Interviewer: What is the target?

Designer: It is a eukaryotic protein containing an ABM domain. The site is mostly helical, with a few strand residues and a loop alongside.

Interviewer: The target's sequence is: MGTGVFVTVTVPADKVEEFLKVMEADVKGSRAEKGCQRFDLLDLGDNKFSFYEVYEDADAMAHHKTLPHYKGWADFKAANMDTVGASQTVVKFATAGPFP

The starting binder, a nanobody numbered sequentially along its chain, is: EVQLVESGGGLVQAGESLRLSCAASGSLDDHDFVGWYRQPPGKQREGVAAITSGGTAYYAESVKGRFAISKANAKNTVYLQMNSLRPEDTAVYYCKVTTFLDGYWGQGTQVTVSS

Modelled complex:
């Protein structure tokens, strides 16, 4: 049973280039994790982005948070606490059917 | 859930220093960052400084070189050392813990800097 999160953030126009570099590392690193089943960056328009993330279980999700590519994302949020950090919303879910 | 209590605020004169503390009721090991925010009279709340779980600090331009954020993980406490205080630093100061899923705010502590 997969465990997932759907994260949405809004990024200031002058920070989008840096954000995409940080997220390229996070996406690539996350997809290489043994327990990560999905990690997709979605462009919603108007500098709004979502991350669709699925892990095989809670332990895999906890492991993800210890890795350098996640810490790079956490650092970017901290550096942009009033904008990117403040905009973050998270929806938790479980996969409902065949996955992938 | 983590409860946060700020302390160390008060009335000081311009040029003086204060040290704010943010004590957490539980472990901060599973957080992205802890931030200090301030709300000046009649203005919106603004970010002041942040420290990540790994210890990296970030600062608003208006406080760089004057404020220093630090943490004592064994005490689940984050500090804000405020030096060379100015009247424009007058505000209610809040700490906030940002995690993977949630954010938690403290109740705030008043800092007043007289000219």
């Amino acid at each position: 049973m997969g465990t997932g999160v759907f994260v949405t953030v809004t990024v200031p126009a002058d920070k989008v280039e840096e954000f995409l570099k940080v997220m390229e590392a996070d996406v690539k690193g996350s997809r290489a994790e043994k327990g990560c089943q999905r990690f997709d960056l979605l462009d919603l328009g108007d500098n709004k982005f979502s991350f669709y993330e699925v892990y095989e279980d809670a332990d895999a999700m906890a492991h993800h948070k210890t890795l350098p590519h996640y810490k790079g994302w956490a650092d970017f949020k901290a550096a942009n606490m009033d904008t990117v950090g403040a905009s973050q919303t998270v929806v938790k879910f479980a996969t409902a059917g065949p996955f992938p | 859930e983590v409860q946060l209590v700020e302390s160390g605020g008060g009335l000081v004169q311009a040029g003086e220093s204060l040290r704010l503390s943010c004590a957490a009721s539980g472990s901060l090991d599973d957080h992205d960052f802890v931030g200090w925010y301030r709300q000046p009279p009649g203005k919106q709340r603004e970010g002041v400084a942040a420290i990540t779980s790994g210890g990296t600090a970030y600062y608003a331009e208006s406080v760089k070189g004057r404020f220093a954020i630090s943490k004592a993980n064994a005490k689940n406490t984050v500090y804000l050392q405020m030096n060379s205080l100015r009247p424009e630093d007058t505000a209610v100061y809040y700490c906030k813990v940002t995690t993977f899923l949630d954010g938690y705010w403290g109740q705030g502590t008043q800092v007043t800097v007289s000219s």

How do they meet?

Designer: In CDR1, Asp30 forms a salt bridge with the target's Lys65, Asp32 engages its Tyr70, Ala74 and Lys77, and Phe33 lies against its Lys77, Ala78 and Met81. CDR2 covers the target's Asp75, Ala78, Ala79 and Met81, and the framework meets its Met81 and Asp82. CDR3 reaches from the helices to the strands. All structures and binding effects here are computed rather than measured, and may be mistaken.

Interviewer: What happens with Phe100 to Met, in CDR3?

Designer: Computed binding goes up sharply. Phe100 touches the target's Val5, Met61, Lys65 and Tyr70. Methionine gives up Val5 but adds Tyr55 and His64, while the binder's neighboring Leu101 picks up Val5. A slender, flexible side chain probably follows this partly aromatic surface better than a rigid ring. This variant becomes the parent.

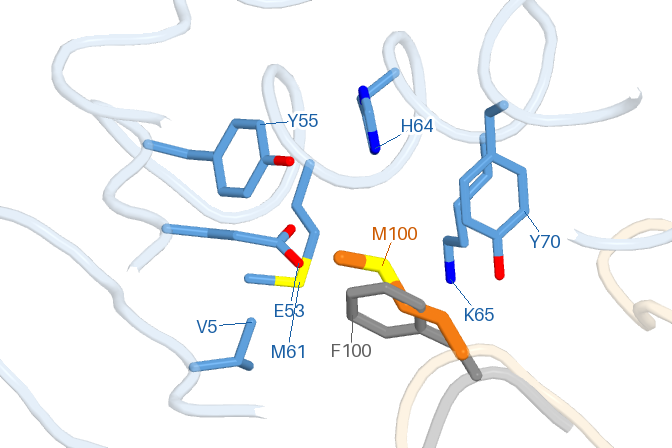
Phe100 to Met among the target's Tyr55, Met61, His64, Lys65 and Tyr70, with the old side chain gray, the new one orange and target residues blue. Each close-up shows one of several predicted models, with close polar atoms joined by dashes; the description keeps to bonds found in a majority of the models.

Interviewer: How about Asp32 to Val, Tyr58 to Leu and Met100 to Gln together?

Designer: That is computed to be very unfavorable, and the nanobody has no reliable placement. Valine cannot make Asp32's salt bridge to the target's Lys77 or its hydrogen bond to Tyr70. Leucine removes the CDR2 ring lying over the target's Ala78 and Ala79, and glutamine puts a polar amide in methionine's place. Any of these could contribute.

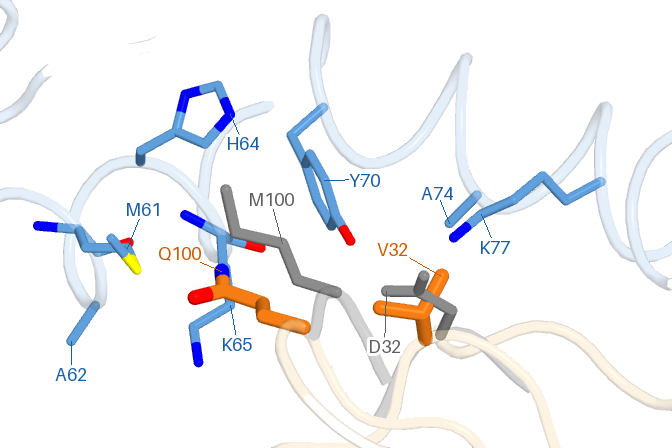
Met100 to Gln and Asp32 to Val, laid onto the parent's pose near the target's Met61, His64, Tyr70 and Lys77.

Interviewer: And Asp30 to Phe, Phe33 to Ile and Asp102 to Gln?

Designer: The combination is expected to hurt badly, with no dependable binding arrangement. It removes the charge pairing with the target's Lys65 and swaps the ring against its Lys77, Ala78 and Met81 for a smaller, branched group. Asp102, in CDR3, only grazes the target's Lys92, so I suspect the CDR1 replacements, though neither is isolated.

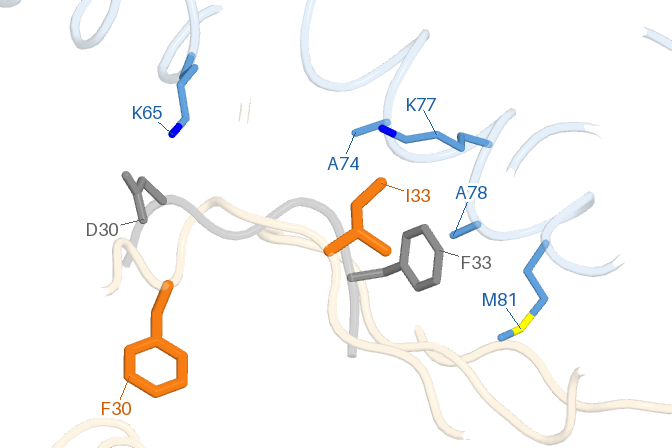
Phe33 to Ile and Asp30 to Phe beside the target's Lys65, Lys77, Ala78 and Met81.

Interviewer: What does Met100 to Leu do by itself?

Designer: Computed binding goes down steeply. Leucine keeps the target's Met61 and Lys65 but loses Tyr55, His64 and Tyr70. Both side chains are hydrophobic, so shape and reach seem to matter: leucine is shorter and forked, and apparently cannot extend to those rings. The parent keeps Met100.

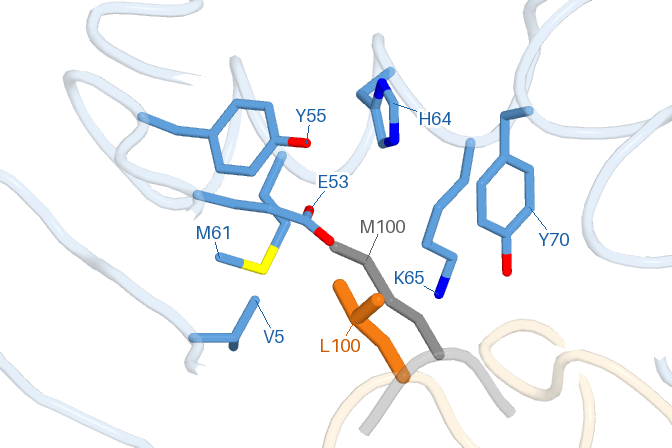
Met100 to Leu with the target's Tyr55, Met61, His64, Lys65 and Tyr70.

Interviewer: Take Asp30 to Tyr, Asp32 to Asn and Leu101 to Ile.

Designer: This variant is computed to be strongly unfavorable, and its position on the target is uncertain. Asparagine resembles aspartate in shape but is neutral, as is tyrosine, so the salt bridges to the target's Lys65 and Lys77 are no longer possible. Isoleucine also reshapes the side chain touching its Val5, Met61 and Lys92. Lost charge is a plausible cause, but unproven.

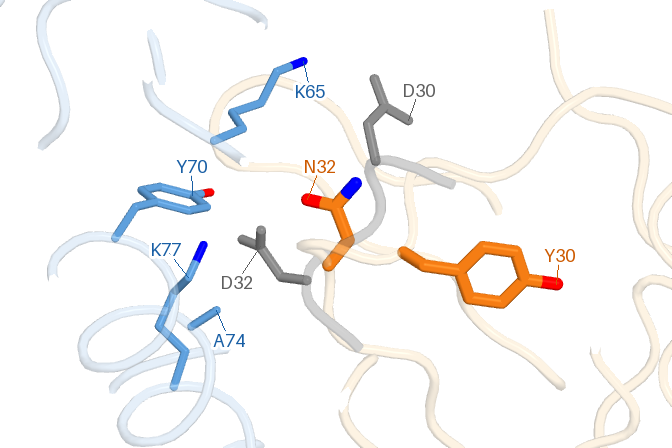
Asp32 to Asn and Asp30 to Tyr, superimposed on the parent's pose by the target's Lys65, Tyr70 and Lys77.

Interviewer: What about His31 to Val, Tyr58 to His and Asp102 to Asn?

Designer: Together they are expected to help. His58 keeps tyrosine's contact with the target's Ala78 and Ala79 and adds a hydrogen bond to Asp75, whose carboxylate suits a ring nitrogen bearing a hydrogen. Position 31, in CDR1, has no lasting contact before or after, and position 102 loses its faint touch on the target's Lys92. The new bond is the most visible explanation, but the credit belongs to the set. All three pass into the new parent.

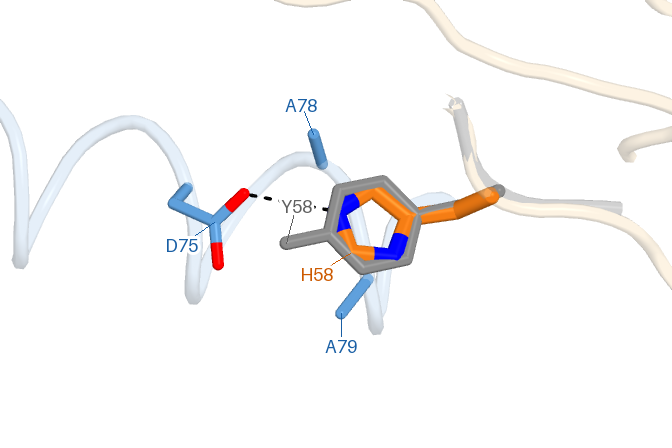
Tyr58 to His beside the target's Asp75, Ala78 and Ala79.

Interviewer: Then what comes of His58 to Arg?

Designer: There, computed binding goes down a long way. Arginine might seem a natural partner for the target's Asp75, yet the hydrogen bond disappears, as does contact with Ala78, leaving only Ala79. The binder's Leu101 also loses the target's Val5. I infer that a compact ring positions its donor better than a long, flexible chain does.

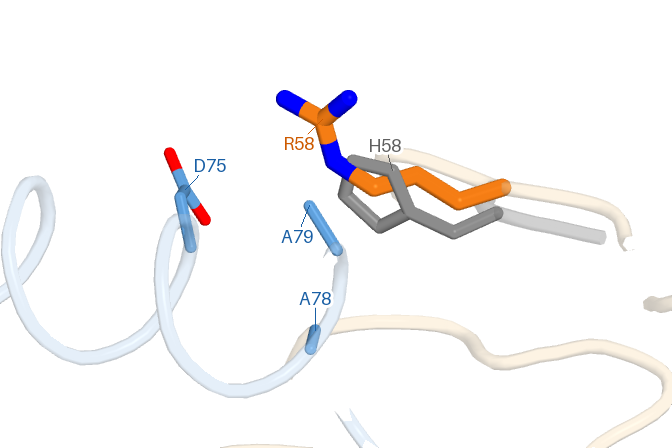
His58 to Arg near the target's Asp75, Ala78 and Ala79.

Interviewer: How does the parent take Phe33 to Leu, Thr56 to Asn and Leu101 to Trp?

Designer: They are expected to hurt greatly, and no trustworthy pose emerges. Leucine offers less surface than phenylalanine to the target's Lys77, Ala78 and Met81, while tryptophan may be too bulky beside its Val5 and Lys92. Thr56, in CDR2, only brushes the target's Asp75. Their separate effects cannot be told apart.

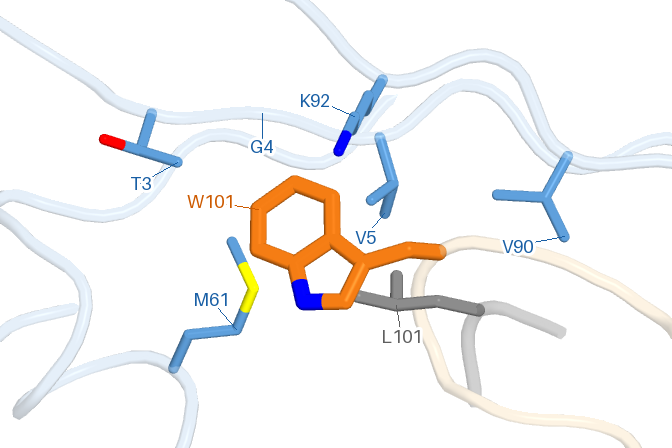
Leu101 to Trp near the target's Val5, Met61, Val90 and Lys92.

Interviewer: And Gly35 to Arg, at the end of CDR1?

Designer: It is computed to be highly unfavorable, leaving the docking unresolved. Gly35 just reaches the target's Met81, which is also surrounded by the binder's Phe33, Tyr37 and Ala50. A long, charged side chain probably crowds the space that Met81 occupies.

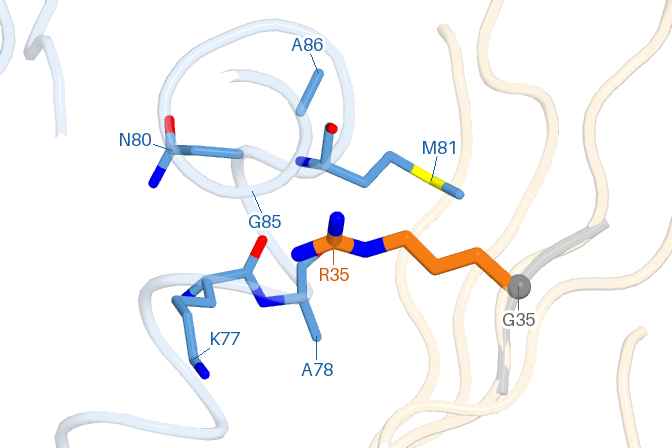
Gly35 to Arg, laid onto the parent's pose near the target's Lys77, Ala78 and Met81.

Interviewer: What is the effect of Ala50 to Ile, in CDR2?

Designer: Computed binding goes down heavily, and the complex cannot be modelled with confidence. Alanine's methyl group rests against the target's Ala78 and Met81. Isoleucine is chemically suited to those neighbors, so the likely problem is size: it would hold the helix away.

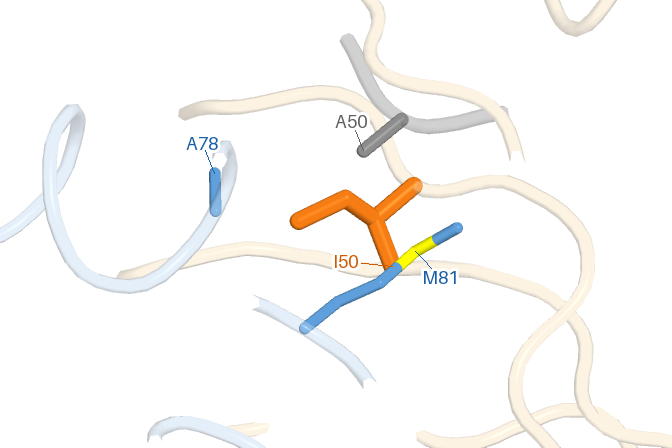
Ala50 to Ile next to the target's Ala78 and Met81.

Interviewer: Consider Asp32 to Ser, Phe33 to Tyr and Gly35 to Pro.

Designer: That set is expected to hurt considerably. Serine still touches the target's Tyr70 and hydrogen-bonds to Lys77, but loses the salt bridge, the bond to Tyr70 and contact with Ala74. Tyr33 keeps the target's Lys77 and Ala78 but not Met81, which Pro35, like glycine, only skims. The binder's Tyr37 gains a hydrogen bond to Met81's backbone, yet His58 loses its bond to the target's Asp75, and Met100 loses the target's Met61 and Lys65. The fit seems to loosen well beyond the replaced positions.

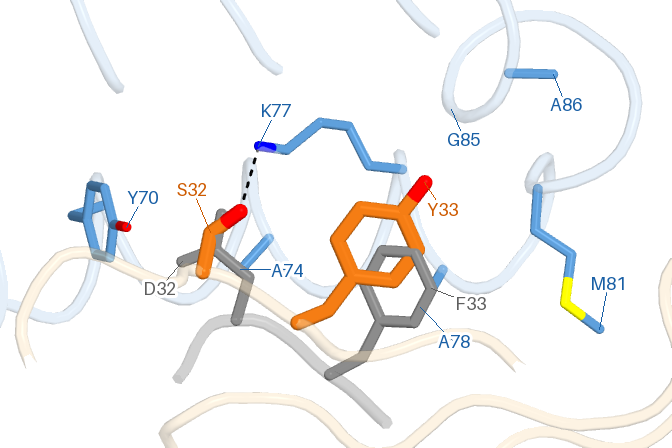
Phe33 to Tyr and Asp32 to Ser with the target's Tyr70, Ala74, Lys77, Ala78 and Met81.

Interviewer: What about Leu101 to Val alone?

Designer: Computed binding is essentially unchanged. Valine keeps the target's Lys92 and trades Val5 for Val90. One small hydrophobic contact on the strands apparently substitutes for another. The parent retains leucine.

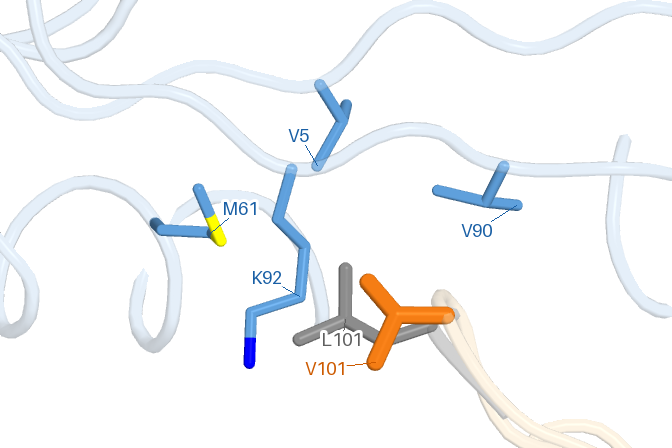
Leu101 to Val among the target's Val5, Met61, Val90 and Lys92.

Interviewer: How do Asp32 to Ala, Thr98 to Lys and Leu101 to Gly fare?

Designer: They are computed to be very unfavorable, with no credible placement. Alanine cannot bond to the target's Tyr70 or Lys77. Thr98, in CDR3, lightly touches that same lysine, so a positive charge there could repel it. Glycine removes the side chain meeting the target's Val5 and Lys92. Each is a possible cause.

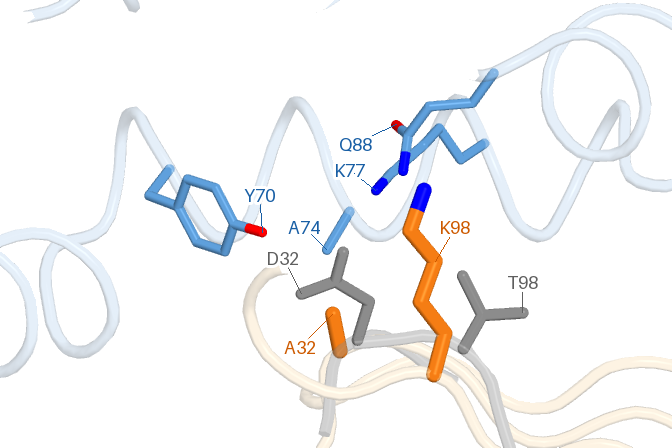
Asp32 to Ala and Thr98 to Lys, superimposed on the parent's pose near the target's Tyr70, Ala74, Lys77 and Gln88.

Interviewer: And Asp32 to Leu, with nothing else changed?

Designer: Computed binding goes down drastically, and the pose becomes unreliable. This isolates position 32. Leucine is close to aspartate in size and branching, but can neither accept a hydrogen bond from the target's Tyr70 nor pair with Lys77. That suggests filling the space is not enough.

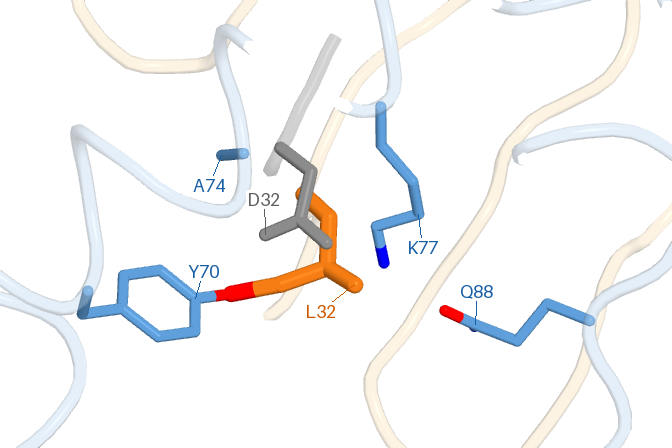
Asp32 to Leu beside the target's Tyr70, Ala74 and Lys77.

Interviewer: What does Asp32 to Tyr give?

Designer: It too is expected to hurt severely, with no settled docking. Tyrosine can hydrogen-bond, but it is neutral and much larger. The spot between the target's Tyr70, Ala74 and Lys77 appears to prefer a short, negatively charged group, which fits every replacement tried there.

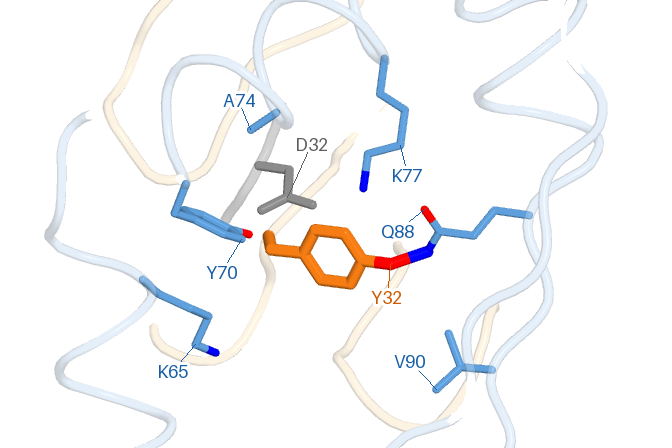
Asp32 to Tyr near the target's Lys65, Tyr70, Ala74 and Lys77.

Interviewer: What happens with Phe33 to Asn?

Designer: The replacement is computed to be strongly unfavorable, and the nanobody's placement is again doubtful. Phenylalanine lies against the target's Ala78, Met81 and Lys77, whose long side chain is largely hydrocarbon. A small polar amide probably covers that surface poorly.

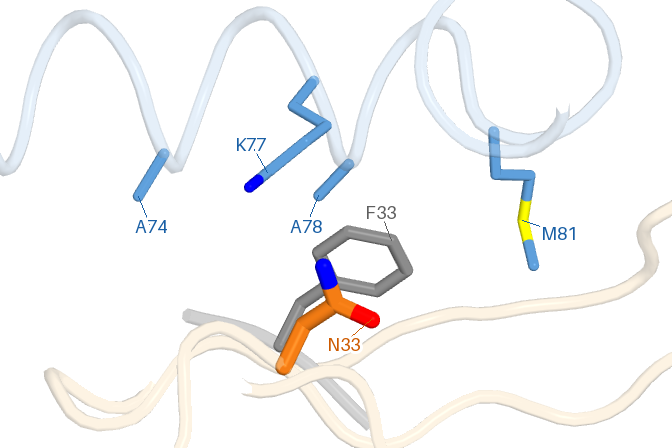
Phe33 to Asn with the target's Ala74, Lys77, Ala78 and Met81.

Interviewer: How about Val31 to Leu, Gly55 to Ser and His58 to Tyr?

Designer: Computed binding goes down by a wide margin. The binder's positions 31 and 55, the latter in CDR2, make no steady contact in either form. Restored Tyr58 still covers the target's Ala78 and Ala79 but lacks the hydrogen bond to Asp75. This supports a role for that bond, although the other replacements could alter loop shape.

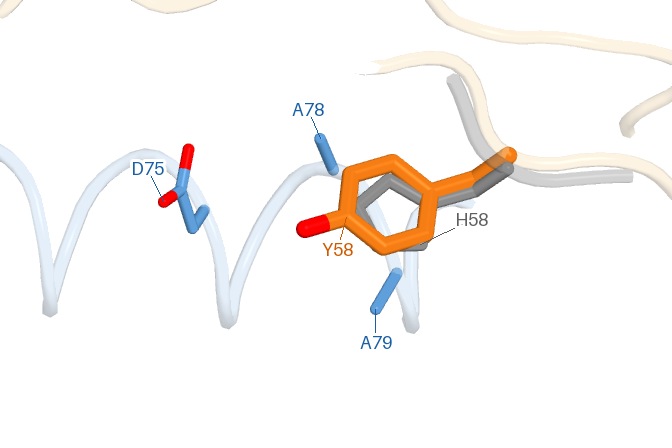
His58 to Tyr beside the target's Asp75, Ala78 and Ala79.

Interviewer: And Thr99 to Trp, in CDR3?

Designer: That is expected to hurt a great deal. Threonine just grazes the target's Lys77 and Gln88, while tryptophan finds no stable contact and the nanobody shifts. The binder's Leu101 gains the target's Ala86, but Asp32 no longer rests against the target's Tyr70, His58 loses its bond to Asp75, and Met100 loses Met61. The large ring seems to disturb the fit while offering nothing itself.

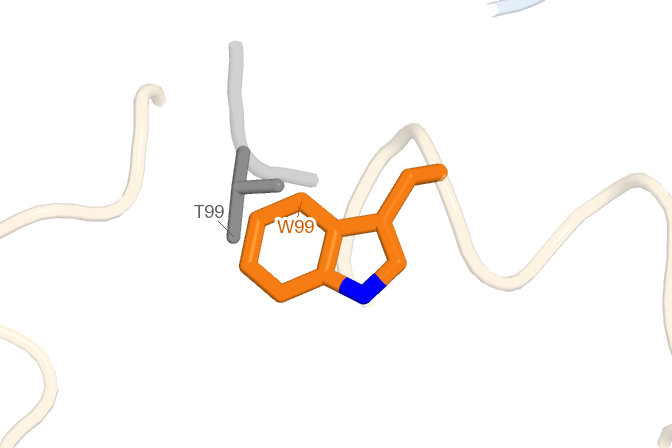
Thr99 to Trp, with the parent laid onto the new pose and no target residue close enough to be drawn.

Interviewer: Which design comes out best overall?

Designer: The one carrying Phe100 to Met, His31 to Val, Tyr58 to His and Asp102 to Asn. Its predicted binding is far better than the starting design's, and its interface is modelled with confidence.

Its sequence is: EVQLVESGGGLVQAGESLRLSCAASGSLDDVDFVGWYRQPPGKQREGVAAITSGGTAHYAESVKGRFAISKANAKNTVYLQMNSLRPEDTAVYYCKVTTMLNGYWGQGTQVTVSS

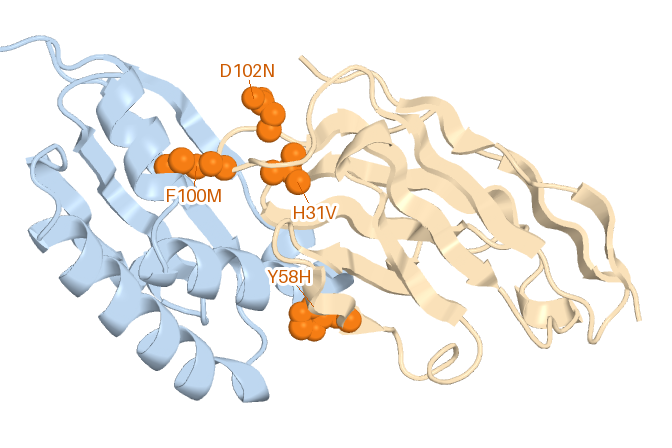
The whole final complex, with the target pale blue, the binder pale orange and side chains that differ from the start as orange spheres.

Interviewer: So what does this target want from a binder?

Designer: The predictions favor a short acidic side chain at binder position 32, bridging the target's Tyr70 and Lys77, and a phenylalanine at 33 against its Lys77, Ala78 and Met81. They favor a long, flexible hydrophobic residue at 100, where methionine reaches the target's Tyr55, Met61, His64, Lys65 and Tyr70. At 58 they prefer histidine, covering the target's Ala78 and Ala79 while bonding to Asp75. Position 101 accepts leucine or valine against the strands.

Around the target's Met81, they favor keeping binder positions 35 and 50 small, with the framework's Tyr37 alongside and Gly47's backbone bonding to the target's Asp82. They disfavor bulk at 35, 50 or 99, a neutral residue at 32, a small polar one at 33, arginine at 58 and leucine at 100.